# Side-chain swaps in a minibinder against an MmcQ/YjbR family protein

The target is an MmcQ/YjbR family DNA-binding protein from Nocardia testacea.

Target sequence: MTATGDDVRAYALALPATTEQFAWGMPTFRVDSRLFLTLPEDETSMAVRCPIVDRDELVQAEPGKFWIAGHEANNAWVRVRLAALDDLDEMRDIVLDSWRLAAPESLAAGVTRVS

Starting minibinder: DLSAAEFAEVFFAAFLLIEDIYDLIREIEKEEEEEEEDEEEEEELLEMAEEYLEEAREYLRKLRGSGSSPFTREQLEEMAAELDELEEKIRARQ

Modelled complex:
Amino acid sequence: MTATGDDVRAYALALPATTEQFAWGMPTFRVDSRLFLTLPEDETSMAVRCPIVDRDELVQAEPGKFWIAGHEANNAWVRVRLAALDDLDEMRDIVLDSWRLAAPESLAAGVTRVS
Amino acid sequence: DLSAAEFAEVFFAAFLLIEDIYDLIREIEKEEEEEEEDEEEEEELLEMAEEYLEEAREYLRKLRGSGSSPFTREQLEEMAAELDELEEKIRARQ
Repeated sequence: MTATGDDVRAYALALPATTEQFAWGMPTFRVDSRLFLTLPEDETSMAVRCPIVDRDELVQAEPGKFWIAGHEANNAWVRVRLAALDDLDEMRDIVLDSWRLAAPESLAAGVTRVS
Repeated sequence: DLSAAEFAEVFFAAFLLIEDIYDLIREIEKEEEEEEEDEEEEEELLEMAEEYLEEAREYLRKLRGSGSSPFTREQLEEMAAELDELEEKIRARQ
């Protein structure tokens, strides 16, 4: 039940108006041209949008799942360790939340979790 | 000099800052296209974009100060060109 990069990619691409582009040496995922997800290097983690206040709370509550990489303290993004997630539904919730932050509000308002 | 792990982290941080600056500029452009502009909000967005730009340039300087592969060097020049373009967009609105 461990989420993989392939699981993340499949779910992200099923979200409305989402495209994958290879940029800066890694897969990137965008909606309305706005980045909301990356799969760095070996795809054991992902980076997703997360407001800094919420990100800091997630890292404090679940440091095994979430972290702030090196010089990313001022970025409204969080790193997610895929193998640490409880199941695919947790992975999907995290990806969907990031997509909603990037998507036009009218598009985001009409989307519920797709299982 | 940066270790390989630090290089990757600094590079990725700079990449995310660049993407965030693009998002801020897009938001500013939407405000400029609206019939009622909020100049105070636009100024706040510009200040944030400038802060991210300065931070991204600091990261780029750290990356350039380290030994690197030819592939990484090409990415750094691309990053530098992107930051120059973003700086022009910001300054055009000041």

All structures and changes in binding described here come from computer prediction, not from experiment.

## 1. L16→R and L17→Q

Both swaps fall in the binder's first helix, where L16 rests against target W77 and L17 only grazes target N75. The mutant is predicted to weaken binding severely, so the starting design remains the baseline. The model cannot place it reliably on the target. Putting a charge where leucine meets an aromatic ring is a plausible cause, though L17→Q may contribute.

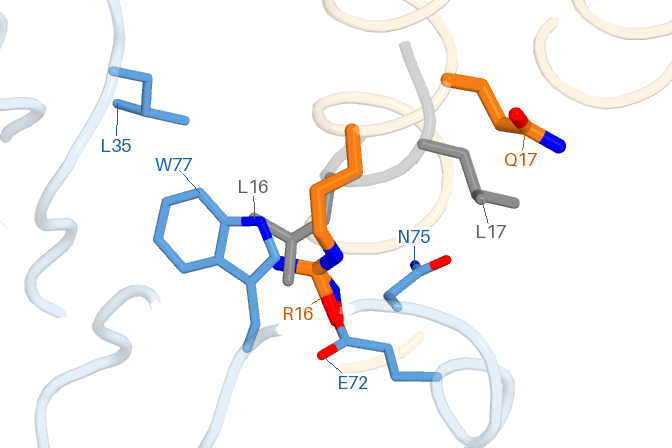
L16→R and L17→Q near target L35, E72, N75 and W77, with old side chains in gray, new ones in orange and target residues in blue. These views use one predicted model apiece and draw its polar contacts as dashes; the description keeps to bonds found in a majority of the models.

## 2. A13→S and E82→V

Binder A13, in helix 1, touches target H71, and E82, in helix 3, lies against target W24. The pair is expected to help and enters the baseline. S13 hydrogen-bonds to the backbone of target A69, while V82 has no lasting contact. The gain could come from a small hydroxyl that suits this target loop, from removing a charge beside the tryptophan, or from both.

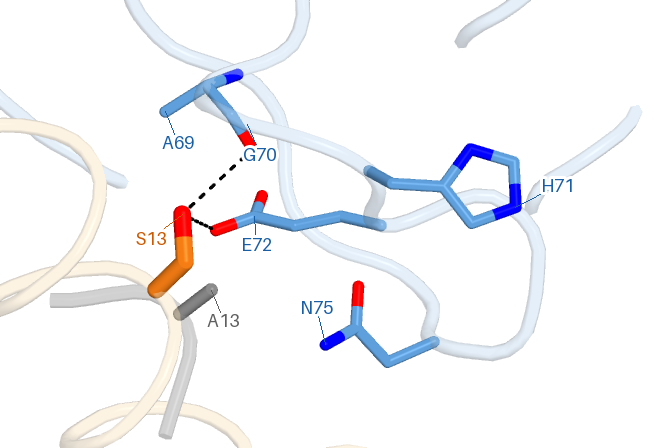
A13→S beside target A69, G70, H71, E72 and N75.

## 3. P70→E and Q75→Y

In binder helix 3, P70 does not engage the target and Q75 just brushes target W24. This mutant underperforms in silico and is dropped. Y75 lies against target W24 and G25 and hydrogen-bonds to the G25 backbone, while E70 stays clear. These added contacts do not explain the decline; losing the proline might affect the binder's own shape.

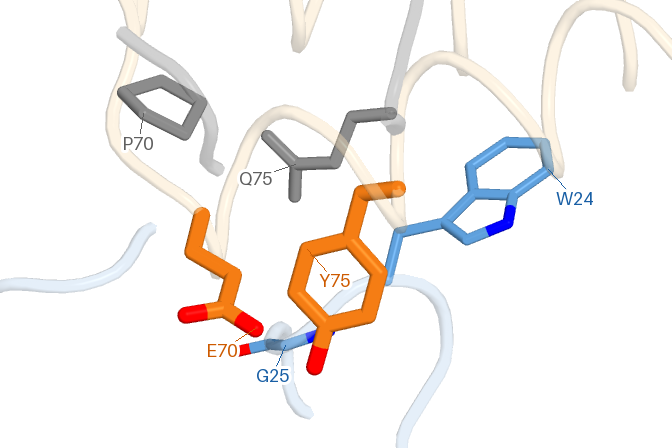
Q75→Y and P70→E, with target W24 and G25.

## 4. F7→V and E78→D

Binder F7, in helix 1, has no stable target contact, whereas E78, in helix 3, leans on target W24. The swaps are expected to hurt, and the baseline stands. The shorter D78 hardly reaches W24, and V7 remains off the interface. Shrinking F7 could disturb the binder's internal packing, so the lost tryptophan contact need not be the cause.

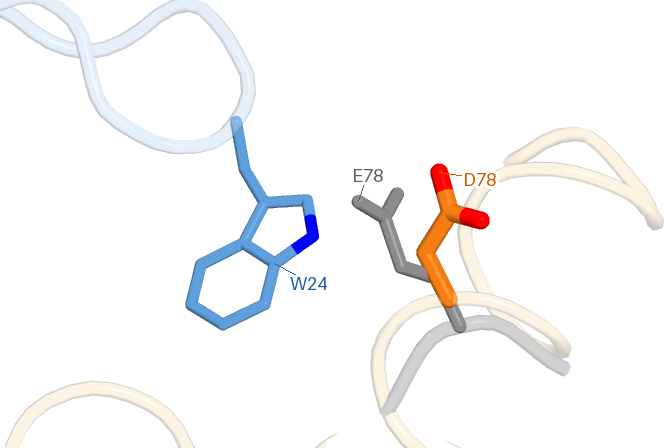
E78→D next to target W24.

## 5. F12→H and Q75→Y

Binder F12 sits among target M26, T38, P40, A47 and R79, and Q75 skims target W24. Together the swaps are predicted to strengthen binding, and both are carried forward.

H12 still touches M26 and R79 and now hydrogen-bonds to T38 and R79. Y75 settles against W24, binder E78 gains a hydrogen bond to that residue, and binder F15 reaches target T28. Histidine probably suits this partly polar pocket by combining a flat ring with hydrogen-bonding nitrogens. Y75 also appeared in the weaker mutant 3, so its own share is uncertain.

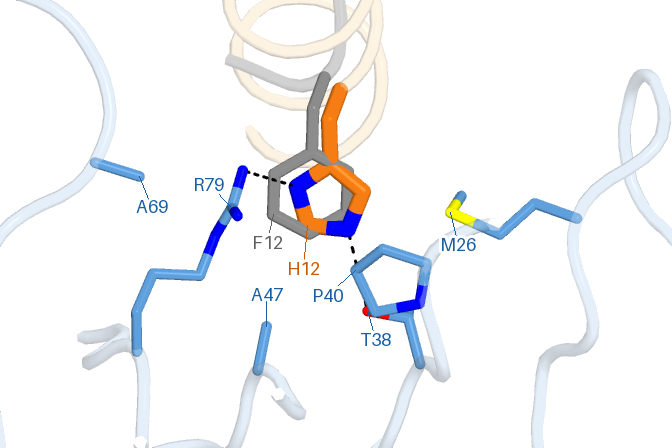
F12→H among target M26, T38, P40, A47, A69 and R79.

## 6. F11→W and H12→D

In helix 1, binder F11 contacts target W24, while H12 touches target M26 and hydrogen-bonds to target T38 and R79. By the model, this mutant is far less likely to bind, and it is discarded.

D12 forms a salt bridge with R79 but loses the T38 bond. W11 stays against W24 and bonds to its backbone, while binder E78 loses its packing there and binder E9 bonds to target W67. The charge pair may be poor compensation for burying a carboxylate where a ring fitted, or the larger W11 may crowd its neighbours.

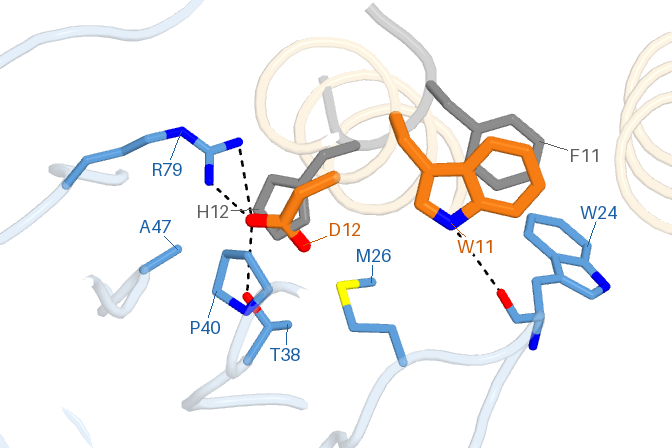
H12→D and F11→W with target W24, M26, T38, P40, A47 and R79.

## 7. E9→I and L17→I

Binder E9, early in helix 1, hydrogen-bonds to the backbone of target G70, and L17 has only a glancing contact with target N75. The swaps are predicted to be harmless but bring no gain, so the baseline is unchanged.

I9 lies against target W67 and bonds through its backbone to target R79, while I17 still just grazes N75. Binder S13, K62 and Y75 pick up contacts with target R79, H71 and G25, respectively. The G70 bond appears replaceable.

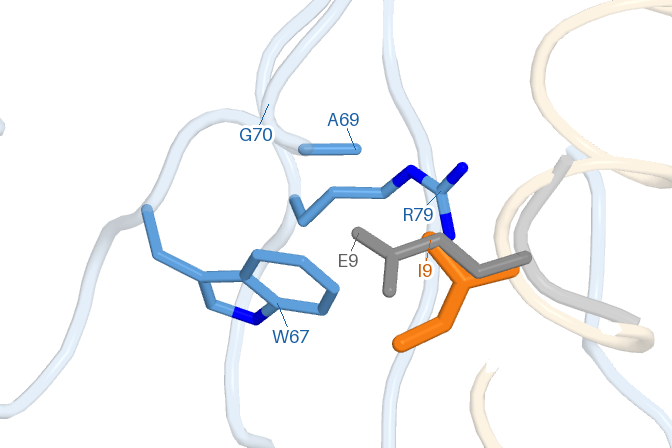
E9→I near target W67, A69, G70 and R79.

## 8. E9→Y and K62→L

The baseline's E9 bonds to the target G70 backbone, and its K62, in helix 2, lightly touches target H71. This combination is predicted to be harmful and is not kept. Y9 spreads across target W67, A69 and R79, and L62 remains marginal to H71. The contacts give no clear reason, although leucine may be unfavourable at an exposed position that suits lysine.

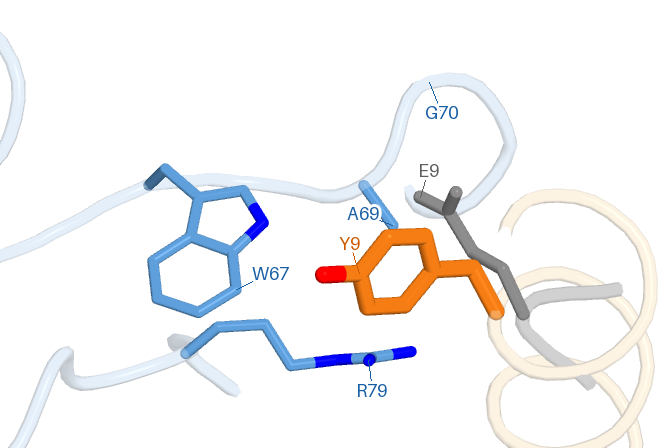
E9→Y near target W67, A69, G70 and R79.

## 9. E9→K, E78→Q and V82→I

Binder E9 again starts with its bond to target G70. In helix 3, E78 both touches and hydrogen-bonds to target W24, which V82 scarcely reaches. The mutant underperforms in silico, leaving the baseline in place.

Q78 preserves both interactions and I82 makes fuller contact with W24, but K9 finds no steady partner. Unlike I9, it replaces the lost bond with nothing, and its positive charge may be unwelcome near target R79.

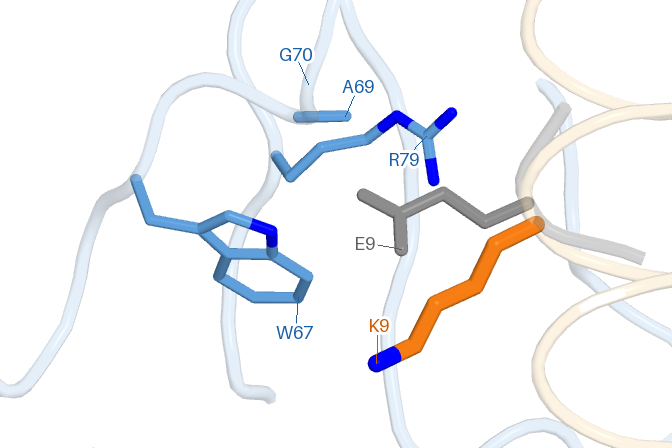
E9→K near target W67, A69, G70 and R79.

## 10. L16→Q and D23→N

Along binder helix 1, L16 rests on target W77 and D23 forms salt bridges with target R34 and R49. These swaps are expected to hurt badly and are rejected. No dependable bound arrangement emerges. Glutamine makes a hydrophobic contact polar, and asparagine removes the charge that pairs with the arginines. Either could be responsible, though the failure echoes the loss of L16 in mutant 1.

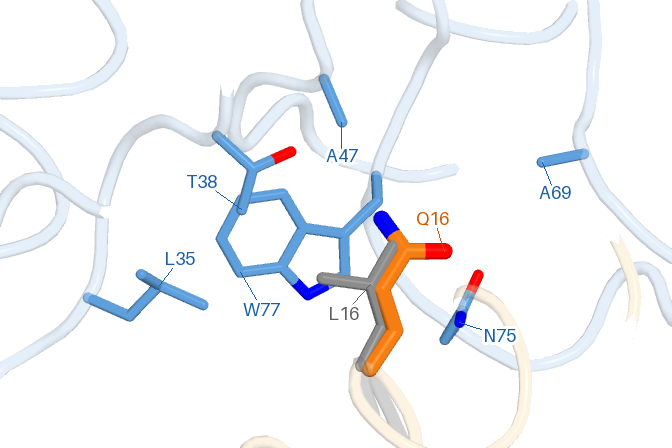
L16→Q, laid onto the earlier design's pose, with target L35, T38, A47, A69, N75 and W77.

## 11. F11→Y, Y52→L and Y75→W

Binder F11 and Y75 both lie against target W24, and Y52, in helix 2, hydrogen-bonds to the backbone of target N74. The model rates this mutant less likely to bind, so the baseline holds.

Y11 and W75 maintain contact with W24, and W75 extends to target G25. L52 has no hydroxyl and only brushes N74. That missing hydrogen bond is the most visible loss, but the enlarged aromatic side chains may also fit less well.

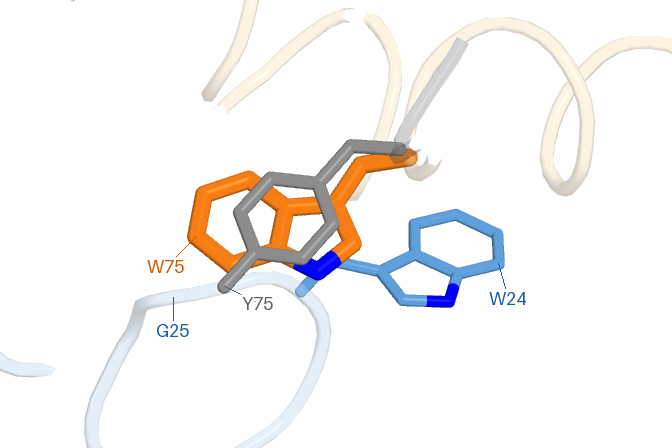
Y75→W beside target W24 and G25.

## 12. D23→P and Y75→F

Binder D23 pairs with target R34 and R49, while Y75 contacts target W24. The mutant is predicted to weaken binding sharply and is set aside.

F75 keeps the tryptophan contact. P23 touches R34 but forms no salt bridges, and a new bridge from binder D20 to R49 does not rescue the design. Proline is the likelier culprit, since it removes the charge and also lacks the backbone NH that a helix needs.

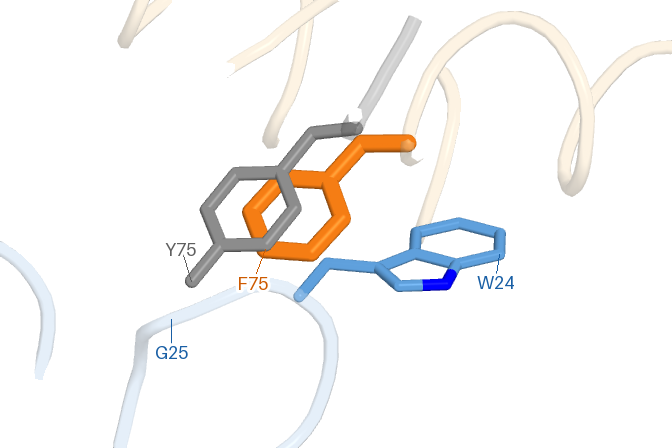
Y75→F beside target W24 and G25.

## 13. V10→R, Y59→L and E88→R

Neither V10 in binder helix 1 nor E88 in helix 3 holds a steady target contact in the baseline. Y59, in helix 2, lies against target H71 and hydrogen-bonds to its backbone. This mutant outperforms in silico and becomes the baseline.

L59 keeps the H71 packing without the bond, and neither arginine engages the target consistently. Binder D20 gains a hydrogen bond to target N75, which binder Y52 now also touches. The smaller leucine may let this target loop seat better, or the arginines may improve the charge balance of an acidic binder.

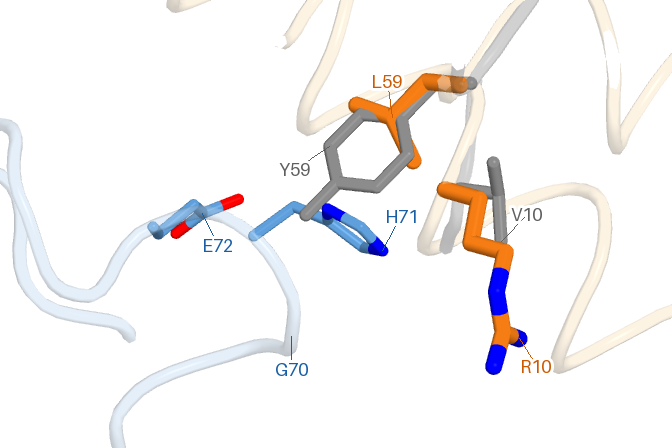
Y59→L and V10→R near target G70, H71 and E72.

## 14. E19→D and E78→I

Binder E19, in helix 1, forms a salt bridge with target R30 and touches target L35. E78 packs and hydrogen-bonds with target W24. The predicted effect is neutral, and neither swap is retained.

D19 preserves both interactions, while I78 keeps only the packing. Binder V82 loses contact with W24, as binder L17, Y52 and E58 gain contacts with target N75, N74 and H71, respectively. The hydrogen bond from position 78 seems dispensable.

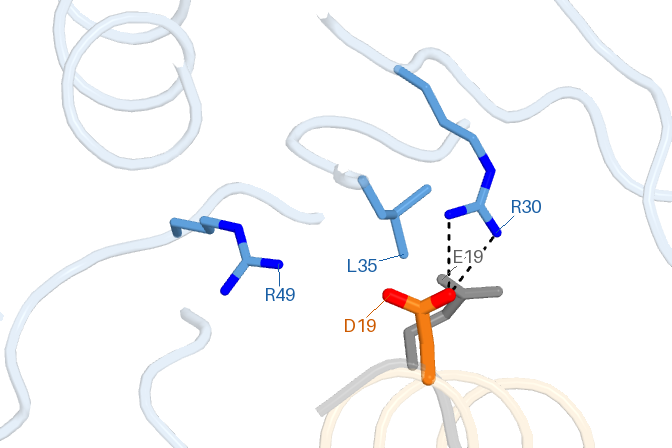
E19→D with target R30, L35 and R49.

## 15. S13→N and M79→L

In the current baseline, binder S13 nestles against target E72 and hydrogen-bonds to it, and M79, in helix 3, contacts target W24. The pair is predicted to be harmful and is left behind.

N13 only skims target A69 and G70. L79 hardly meets W24, and binder V82 slips off it too, although binder E9 gains a salt bridge with target R79. Asparagine may be too large for the serine's niche, and branched leucine may lack methionine's reach.

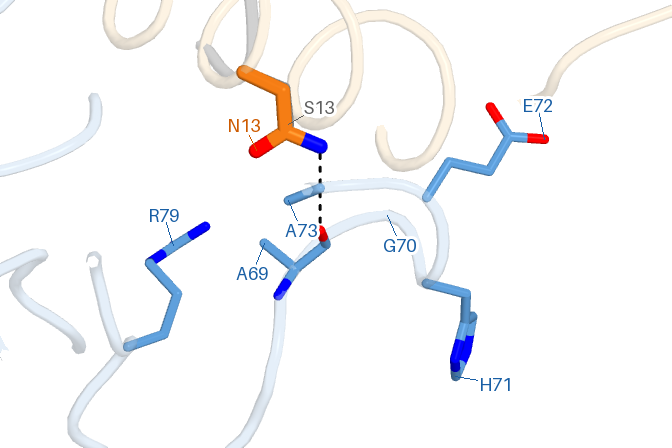
S13→N among target A69, G70, H71, E72, A73 and R79.

## 16. F15→I and E19→F

These positions lie a turn apart in binder helix 1. F15 spans target A23, W24, M26, T28, L35 and T38, while E19 pairs with target R30 and touches target L35. The swaps are expected to help, and both join the baseline.

I15 confines itself to W24 and M26, and F19 covers A23, R30 and L35. Binder H12 adds packing with T38, and binder R26 forms a salt bridge and a backbone hydrogen bond with target D32. In effect the aromatic ring moves one turn along the helix. The smaller I15 probably makes room for it, and covering this largely nonpolar patch may outweigh the lost R30 salt bridge.

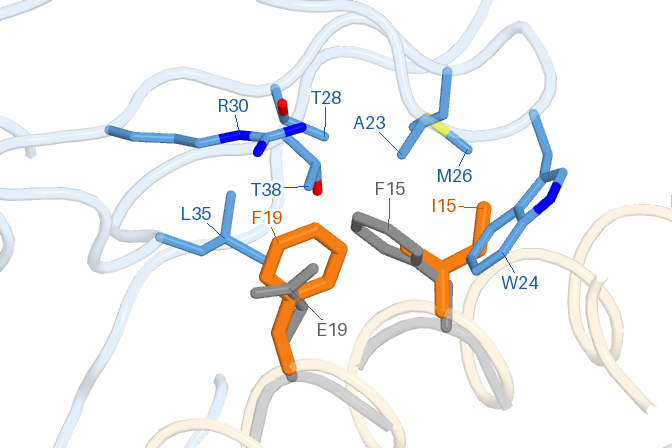
F15→I and E19→F with target A23, W24, M26, T28, R30, L35 and T38.

## 17. E37→N and E78→D

Binder E37 sits in a loop without stable target contact, and E78 hydrogen-bonds to target W24. Predicted binding is essentially unchanged, so the baseline stays. N37 remains uninvolved and D78 only grazes W24. Binder R26 shifts from target D32 to S33, suggesting that this edge of the interface can rearrange at little cost.

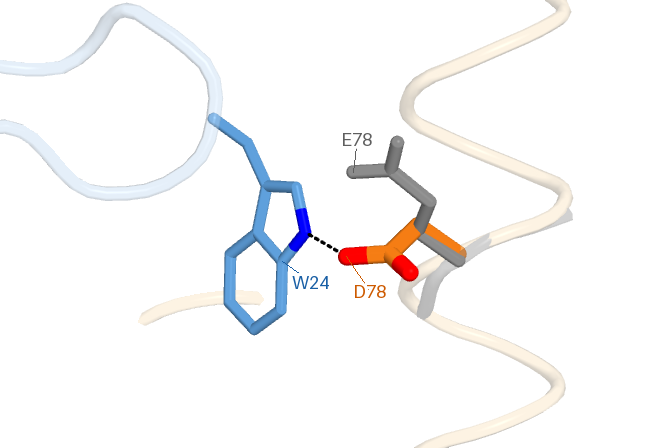
E78→D next to target W24.

## 18. E29→Q and E78→D

Binder E29, in helix 1, has no regular target partner, while E78 bonds to target W24. In silico, the mutant performs about as well as the baseline and is not adopted. Q29 stays off the target, D78 keeps the hydrogen bond this time, and binder R26 loses its salt bridge with target D32. Aspartate 78 is tolerated with or without its bond, which casts suspicion on F7→V in mutant 4, though that baseline differed.

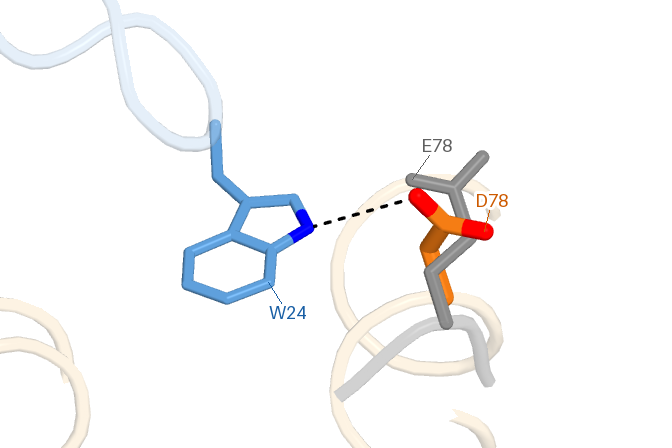
E78→D alongside target W24.

## The final design and what the target favors

The best design is mutant 16, which is predicted to bind far better than the start, with a confidently modelled interface. It carries V10→R, F12→H, A13→S, F15→I, E19→F, Y59→L, Q75→Y, E82→V and E88→R.

Final sequence: DLSAAEFAERFHSAILLIFDIYDLIREIEKEEEEEEEDEEEEEELLEMAEEYLEEARELLRKLRGSGSSPFTREYLEEMAAVLDELERKIRARQ

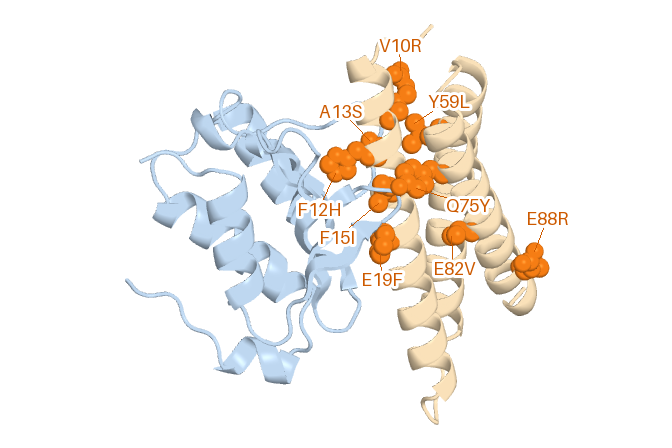
The whole final complex, with the target in pale blue, the binder in pale orange and side chains that differ from the start as orange spheres.

Because the swaps came in groups, individual preferences remain inferences. The predictions favor an interface led by binder helix 1. Position 12 suits histidine, which offers a ring and hydrogen bonds to target T38 and R79, and position 13 suits a small hydroxyl beside target E72. Position 16 calls for a hydrophobic side chain against target W77, and position 23 for an acid facing target R34 and R49. A compact hydrophobic residue at 15 works with an aromatic one at 19 to cover target M26, A23, R30 and L35.

Target W24 is best surrounded by mostly nonpolar side chains, here binder F11, I15, I18, Y75, M79 and V82, while position 78 is permissive. Along the target loop from H71 to N75, the favored design places binder L59 against H71, Y52 on the N74 backbone and D20 within bonding reach of N75 and W77.

The predictions argue most strongly against polar or charged residues at binder position 16, loss of the acid at 23, especially to proline, and aspartate at 12 combined with tryptophan at 11. Tyrosine or lysine at 9 and asparagine at 13 also appear only in weaker mutants. An extra contact or salt bridge is not enough to improve predicted binding unless the side chain also fits its surroundings.